This site on the nucleoside diphosphate kinase regulator from Massilia asks a binder to handle several kinds of chemistry at once. Hydrophobic side chains on strands and helices lie beside a polar loop and a scattering of acidic and basic groups, and a nanobody has to cover the greasy parts without leaving the polar ones short of partners. All structures and outcomes here are computed predictions, judged at the binding interface, and none is measured.

Target sequence, possibly one domain of the protein: MTHKLPRIFVSSTDFERLMARLRALPIADADRLQGLADELDRADVRDCRAMPADVVMMGSTVTFAIGTGADLTLTLVYPDEMDGQADRISVFAPVGSALLGLPVGARIEWPRPDGLTQLITIKQVS

Starting nanobody: QVQLVESGGGLVQVGGSLRLSCVVSGSISSNNEIGWYRQAPGKRREMVADIDIANLPYYAGSVKGRFTISRDNAKKTSYLQMNNVKPEDTGVYYCRLEGDTDYWGQGTQVTVSS

Computed backbone of the complex, before any changes:
């Protein structure tokens, strides 16, 4: 029972494309991405015309902070759109998965490699 | 294609220092989390140090104060500075890059001798 994670908003187009990519994964990768699959299963899926403003969508450029770190500005893309550019992050990367579907002002607890947690804060979406 | 190549391993005396390097090549941004793991014979691979995409470092308790992780994004390289090494630091050290999938290097052997 995961009561700390907010329900995410996902457009119907993004939902279909994300689920298709998740279903096509080898088993080893699918286990790693179970968290994202679970978030999508409980997401508030809406037609793109009904999506809230300022919510992170596929293709959004997001400004966010991790813990006390400096702000980062990255564009959320599908894995096949990664091409080495410094300003892109894959939705299948752990931080990319955490950003999807959250509005500006959202804060989400993020696991650290040492077993503690820290906070991701969404500051701008465009 | 992403590849990780570790270097700098070898024999080091107890109390000595060693610097490991991990060079990342291929079509991947420098925004990914990169870390160092180690595995001693008969043991599970364990996290040693990690640096997140905001450049904040994290350490296992067993190495805190002795090891320092850093990265040079221009060179796509991560470093693990190992100071005051102990026999229990012996093992194969792997770098890991956390992207759309996990990328691992082939490892570099560190052997601490008394």
């Amino acid at each position: 029972m995961t009561h700390k994670l907010p329900r995410i908003f996902v457009s119907s187009t993004d939902f279909e494309r994300l689920m298709a990519r998740l279903r096509a994964l080898p088993i080893a990768d699918a286990d790693r991405l179970q968290g994202l699959a679970d978030e999508l299963d409980r997401a508030d899926v809406r037609d793109c015309r009904a999506m809230p403003a300022d919510v992170v969508m596929m293709g959004s450029t997001v400004t966010f902070a991790i813990g006390t770190g400096a702000d980062l500005t990255l564009t959320l893309v599908y894995p096949d759109e990664m091409d080495g550019q410094a300003d892109r992050i894959s939705v299948f990367a752990p931080v990319g998965s955490a950003l999807l579907g959250l509005p500006v002002g959202a804060r989400i607890e993020w696991p650290r490699p040492d077993g503690l947690t820290q906070l991701i804060t969404i500051k701008q979406v465009s | 294609q992403v590849q990780l190549v570790e270097s700098g391993g070898g024999l080091v005396q107890v109390g000595g220092s060693l610097r490991l390097s991990c060079v990342v090549s291929g079509s991947i941004s420098s925004n990914n989390e990169i870390g160092w793991y180690r595995q001693a014979p008969g043991k599970r691979r364990e996290m040693v140090a990690d640096i997140d995409i905001a450049n904040l470092p994290y350490y296992a308790g067993s190495v805190k104060g002795r090891f320092t992780i850093s990265r040079d994004n221009a060179k796509k390289t991560s470093y693990l500075q190992m100071n005051n090494v102990k026999p229990e630091d012996t093992g194969v050290y792997y770098c890991r890059l956390e992207g759309d999938t996990d990328y691992w290097g082939q490892g570099t052997q560190v052997t601490v001798s008394s």

Numbering runs sequentially along each chain and follows no antibody scheme. At the start, the binder's Ile53 in CDR2 sits against the target's Phe64, Ile66, Leu72 and Val95. CDR1 meets the target loop around Ala86, and CDR3 lies by the target's Asp29, Arg32 and Pro94. Each design is made from, and compared with, the best one so far, called the reference. Edits always refer to binder residues.

The predicted effect of Gly99→Glu on target engagement is neutral. This CDR3 glycine only grazes the target's Arg32, Phe92, Ala93 and Pro94, while the glutamate rests against Met82. The side chain is accommodated without a clear benefit, and the edit is not kept.

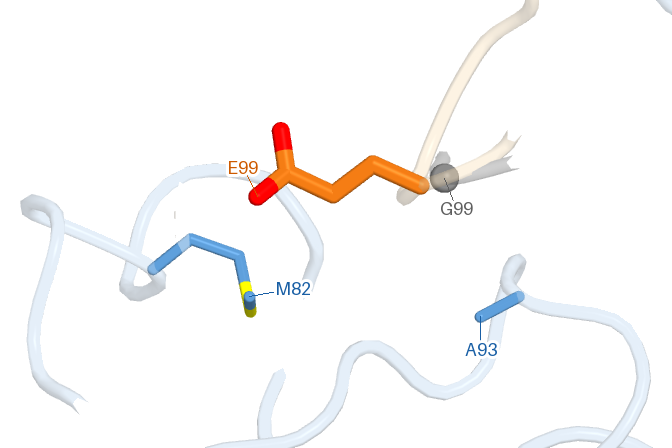
Gly99→Glu near the target's Met82 and Ala93, with the old side chain in gray, the new one in orange and target residues in blue, as in all close-ups. Throughout, dashed lines are the polar contacts of just the one model drawn; some don't hold up in repeat predictions, and the text doesn't count them.

Predicted affinity after Ile28→Tyr is reduced. The CDR1 isoleucine has only a glancing contact with the target's Gly84, and with tyrosine the complex cannot be placed with confidence. The larger ring may fit this loop poorly, though the contacts do not establish that.

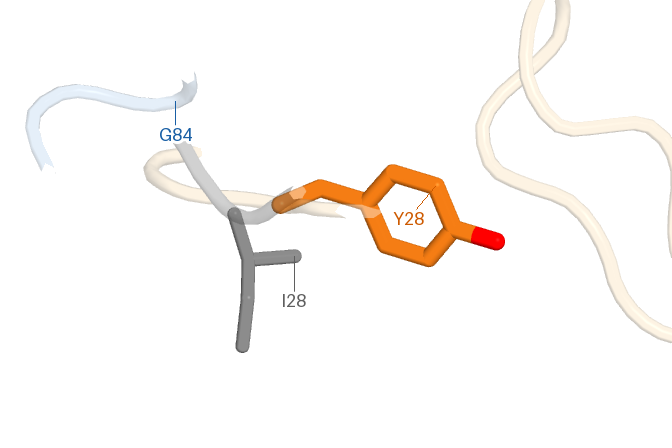
Ile28→Tyr beside the target's Gly84.

For Tyr59→Ser, modelled binding shows a loss relative to the reference. Tyr59 in CDR2 has no consistent contact with the target, yet the serine design lacks a reliable pose. Contacts cannot explain this; the tyrosine may help support the nanobody's own structure.

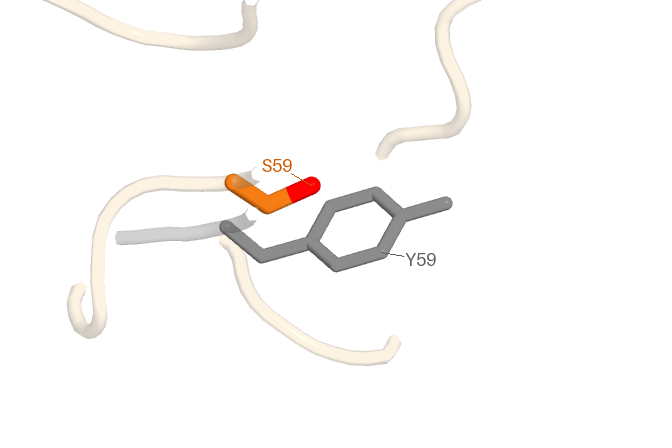
Tyr59→Ser, with no target residue close enough to be drawn.

Ser27→Gly leaves computed engagement comparable to the reference. The CDR1 serine brushes the target's Asp83 and Gly84, and the glycine forms a main-chain hydrogen bond with Gly84. Added flexibility may offset the new bond. The starting design remains the reference.

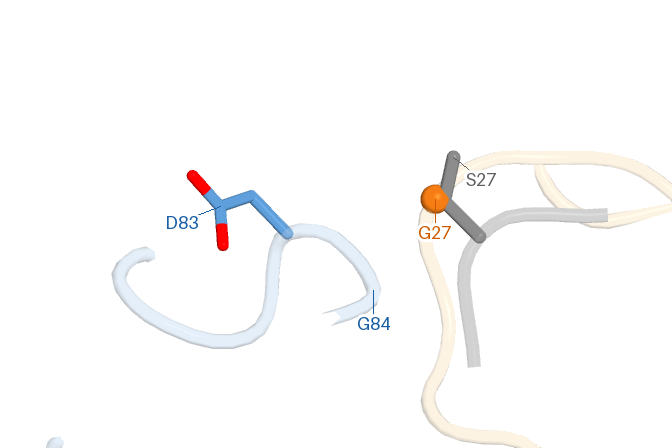
Ser27→Gly next to the target's Asp83 and Gly84.

After Tyr59→Phe and Gly99→Lys together, expected affinity is reduced. Neither original residue makes a firm target contact, and the design yields no trustworthy pose. The cost could come from the missing hydroxyl, from a positive charge near the target's Arg32, or from both.

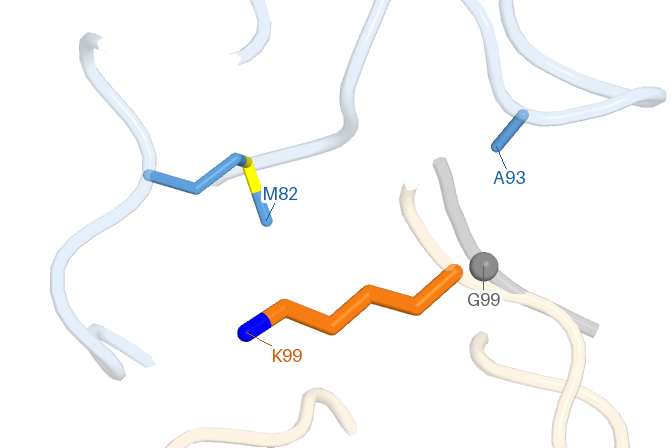
Gly99→Lys, laid onto the reference pose, near the target's Met82 and Ala93.

With Gly99→Phe, the binding prediction is a loss against the reference. The glycine's light contacts give way to an uncertain pose. Since glutamate is tolerated here, having a side chain is not itself the problem, and the rigid bulk of the ring is a likelier cause.

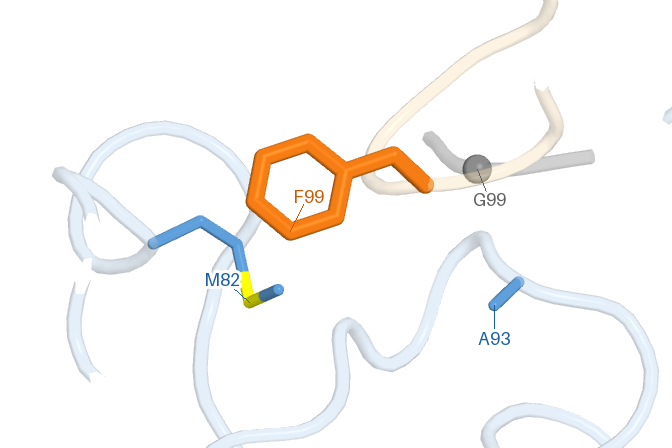
Gly99→Phe near the target's Met82 and Ala93.

The predicted effect of Ser29→Asn on engagement is an improvement. In CDR1, the serine only skims the target loop from Met82 to Arg88. Asparagine packs against Gln85 and Ala86 and hydrogen-bonds to the backbone of Gln85 and Arg88, while the binder's Ser27 gains a bond to the Asp83 backbone. An amide can both donate and accept hydrogen bonds, which probably suits this stretch of exposed main chain. This design becomes the reference.

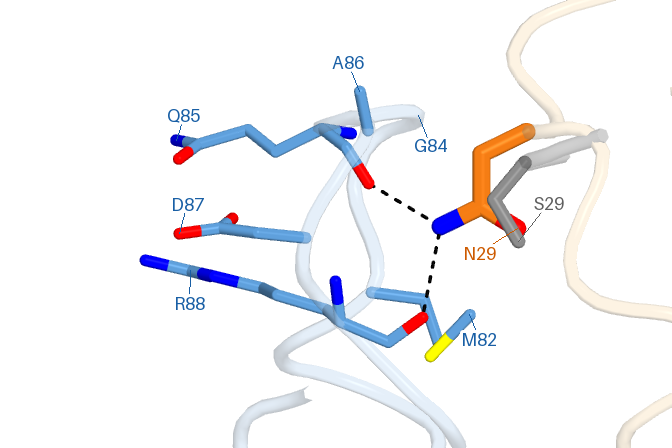
Ser29→Asn against the target's Met82 and the stretch from Gly84 to Arg88.

Modelled affinity after Thr101→Tyr and Asp102→Glu is improved. In CDR3, the threonine's hydrogen bond to the target's Asp29 is exchanged for tyrosine packing against Leu25, Pro79 and Phe92. The longer Glu102 lies against the target's Arg32, which aspartate hardly reaches. The binder's Glu98 also gains packing and a salt bridge with that arginine, although Ser27 loses its bond to Asp83. Hydrophobic burial and better charge pairing could each contribute, and this design cannot separate them. Both edits enter the reference.

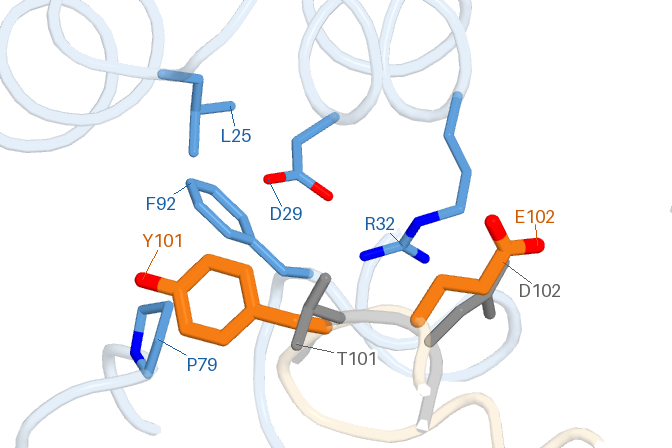
Thr101→Tyr and Asp102→Glu with the target's Leu25, Asp29, Arg32, Pro79 and Phe92.

For Asn29→Asp with Asn31→Tyr, computed binding shows a large loss. Aspartate packs against the target's Met82 but lacks the bonds to the Gln85 and Arg88 backbone. Tyrosine keeps the Leu74 contact of Asn31, but trades its bonds to the Ala86 and Arg88 backbone for packing and a hydrogen bond with Asp87. Elsewhere, the binder's Ala54 leaves Ile66, Asp100 and Tyr101 leave Pro79, and Tyr101 meets the target's Asp29. A carboxylate cannot donate to backbone carbonyls, and losing CDR1's hold on the main chain plausibly shifts the whole binder, though neither edit is tested alone.

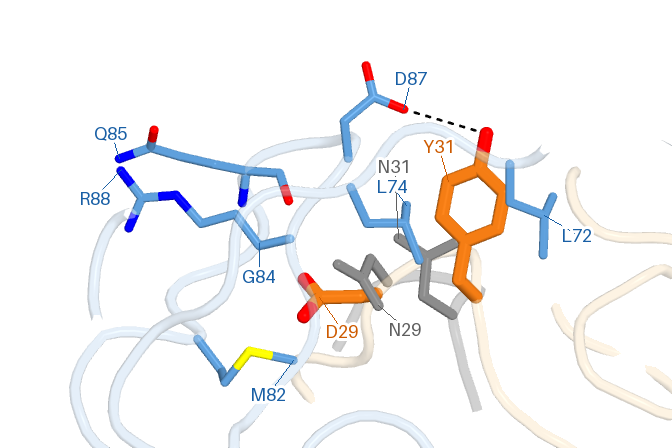
Asn29→Asp and Asn31→Tyr among target residues including Leu74, Met82, Gln85, Asp87 and Arg88.

Asn29→Gln with Gly99→Phe reduces predicted engagement. Glutamine preserves the bonds to the target's Gln85 and Arg88 backbone and adds packing with Met82. Phenylalanine only grazes Met82, Ser90 and Ala93, and the binder's Ala54 and Glu98 lose their packing with Ile66 and Arg32, respectively. Gly99→Phe is unfavorable alone in the starting design, so this loss need not be the glutamine's doing.

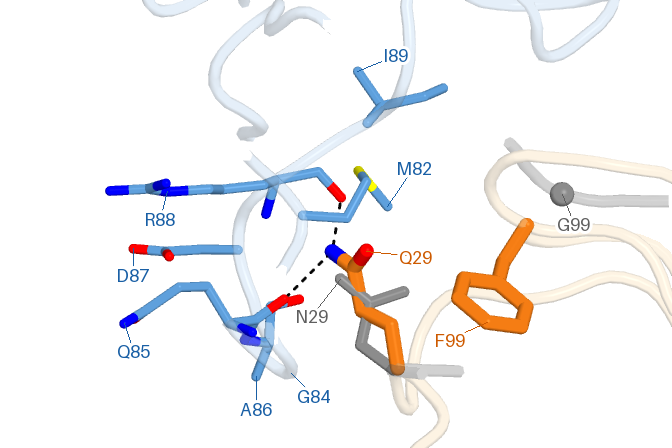
Asn29→Gln and Gly99→Phe with the target's Met82 and the stretch from Gly84 to Ile89.

Expected affinity after Asp100→Tyr is greatly reduced. The CDR3 aspartate packs against the target's Pro79 and uses its own backbone to hydrogen-bond to Arg32, whereas the tyrosine design has no dependable pose. A small acidic residue may hold the loop in a shape that a large ring disturbs.

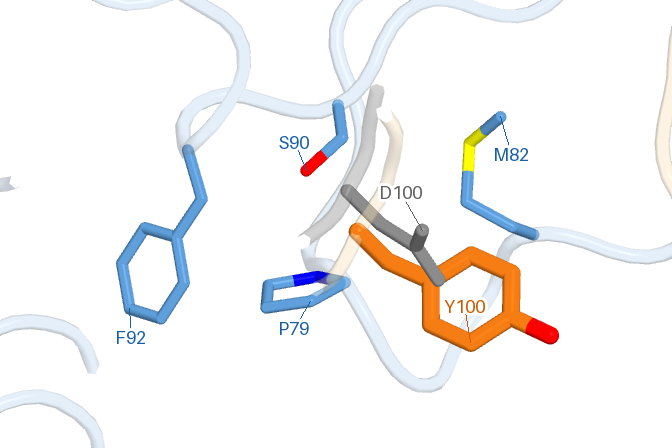
Asp100→Tyr near the target's Pro79, Met82, Ser90 and Phe92.

For Asp50→Gly with Ala54→Ser, modelled binding is at parity with the reference. Glycine gives up the aspartate's packing against the target's Pro113, and serine only brushes Ile66 and Leu72 where alanine packs against Ile66. These CDR2 contacts seem to matter little, unless the edits offset one another. Neither is kept.

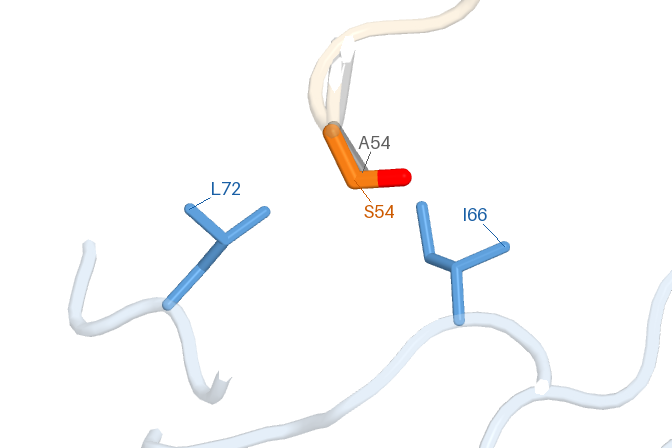
Ala54→Ser beside the target's Ile66 and Leu72.

The computed effect of Asp52→Lys with Leu56→Gly on engagement is a large reduction. Both original residues lie lightly against the target's Ile66, with Asp52 also near Gln118 and Leu56 near Gly69, and the edited design has no reliable pose. Such slight contacts do not explain the loss. Reversing a charge or adding a flexible glycine may unsettle the CDR2 loop that presents Ile53.

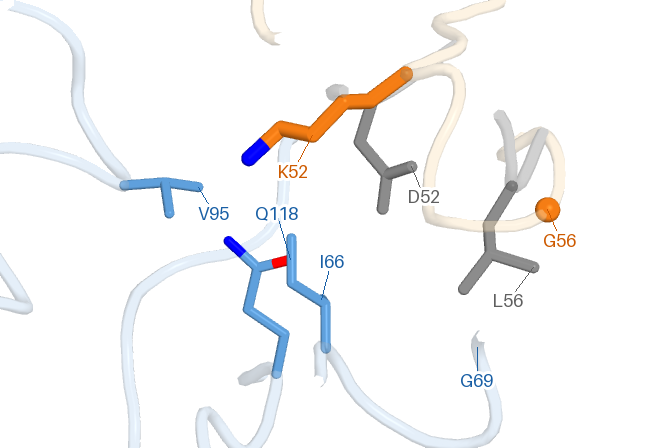
Asp52→Lys and Leu56→Gly, laid onto the reference pose, with the target's Ile66, Gly69, Val95 and Gln118.

After Asp50→Asn and Asp100→Tyr, predicted affinity is far lower. Asn50 does not maintain the contact with the target's Pro113. Tyr100 packs against Pro79 and Phe92, but the backbone bond to Arg32 is gone, and the binder's Tyr101 loses Phe92 while Ala54 loses Ile66. The neighboring tyrosines may compete for the same surface. The large loss with Asp100→Tyr alone makes that edit the likelier cause.

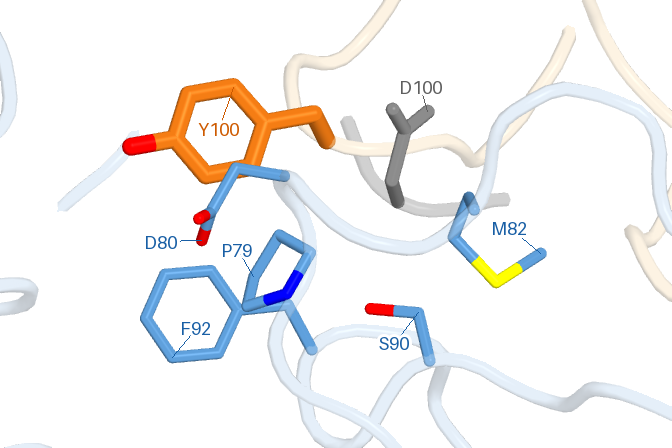
Asp100→Tyr with the target's Pro79, Asp80, Met82, Ser90 and Phe92.

With Asn29→Tyr, modelled binding shows a loss relative to the reference. Tyrosine finds no lasting contact to replace the asparagine's bonds to the target's Gln85 and Arg88 backbone. The binder's Ser27 gains a main-chain bond with Gly84, while Ala54 loses Ile66. This single edit supports the inference that position 29 benefits from an amide able to pair with the loop's backbone.

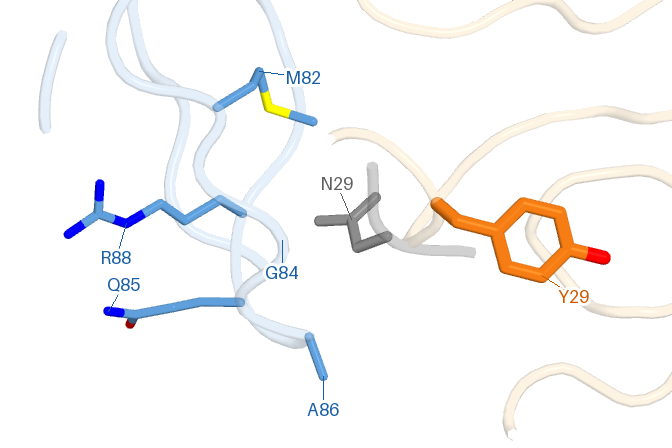
Asn29→Tyr by the target's Met82, Gly84, Gln85, Ala86 and Arg88.

Asn32→Tyr with Glu33→Asp improves predicted engagement. Position 32 in CDR1 has no stable target contact before or after. Glu33 only skims the target's Pro94, Pro113 and Gln118, whereas the shorter aspartate packs against Pro94. The binder's Asn29, Asn31 and Leu56 also gain packing with Met82, Ile89 and Ile66, respectively. The pair may seat the binder more closely, but the credit cannot be assigned to either edit. Both are kept.

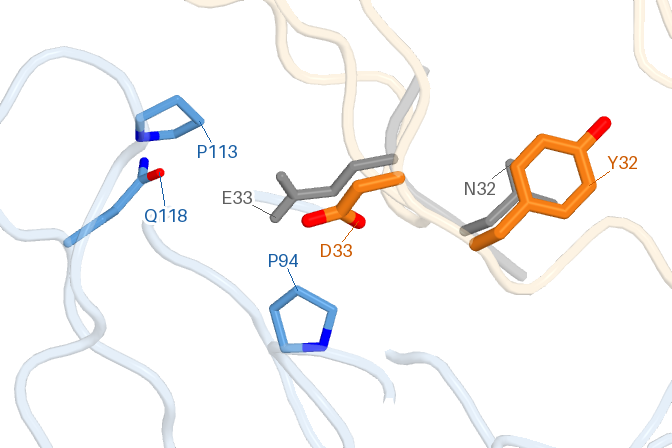
Asn32→Tyr and Glu33→Asp with the target's Pro94, Pro113 and Gln118.

That design is the best overall, carrying Ser29→Asn, Asn32→Tyr, Glu33→Asp, Thr101→Tyr and Asp102→Glu. It is predicted to bind far better than the start, and its interface is modelled with confidence.

Final nanobody: QVQLVESGGGLVQVGGSLRLSCVVSGSINSNYDIGWYRQAPGKRREMVADIDIANLPYYAGSVKGRFTISRDNAKKTSYLQMNNVKPEDTGVYYCRLEGDYEYWGQGTQVTVSS

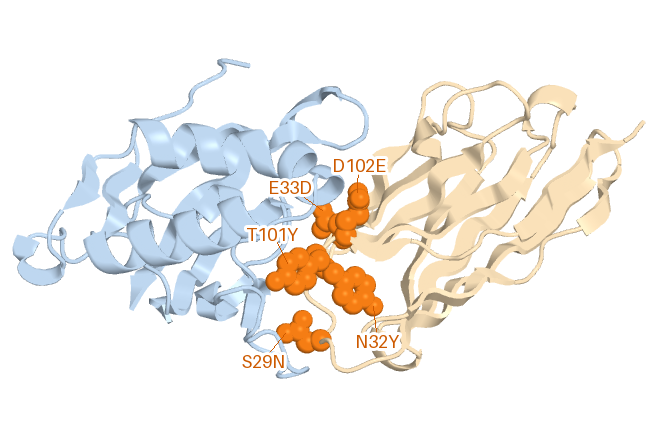
The whole final complex, with the target in pale blue, the binder in pale orange and side chains that differ from the start as orange spheres.

Against this target, the predictions favor a binder with amides in CDR1, where Asn29 and Asn31 hydrogen-bond to the target backbone at Gln85, Ala86 and Arg88. The evidence is most direct for Asn29. In CDR3 they favor an aromatic residue at 101, covering the target's Leu25, Pro79 and Phe92, together with glutamates at 98 and 102 beside the target's Arg32. Tyr32 and Asp33 are favored as a pair, with the short acid against the target's Pro94. In CDR2, hydrophobic Ile53 covers the target's Phe64, Ile66, Leu72 and Val95, and Tyr58 packs against Arg112 and hydrogen-bonds to Gln118, though neither is tested by an edit.

The predictions disfavor tyrosine at binder positions 28, 29 and 100, phenylalanine at 99 and serine at 59. They also disfavor Asp29 with Tyr31, Phe59 with Lys99, and Lys52 with Gly56. Positions with little direct contact are therefore not automatically free to change, and added bulk is best placed where it reaches hydrophobic surface while leaving the hydrogen bonds to the target's backbone intact.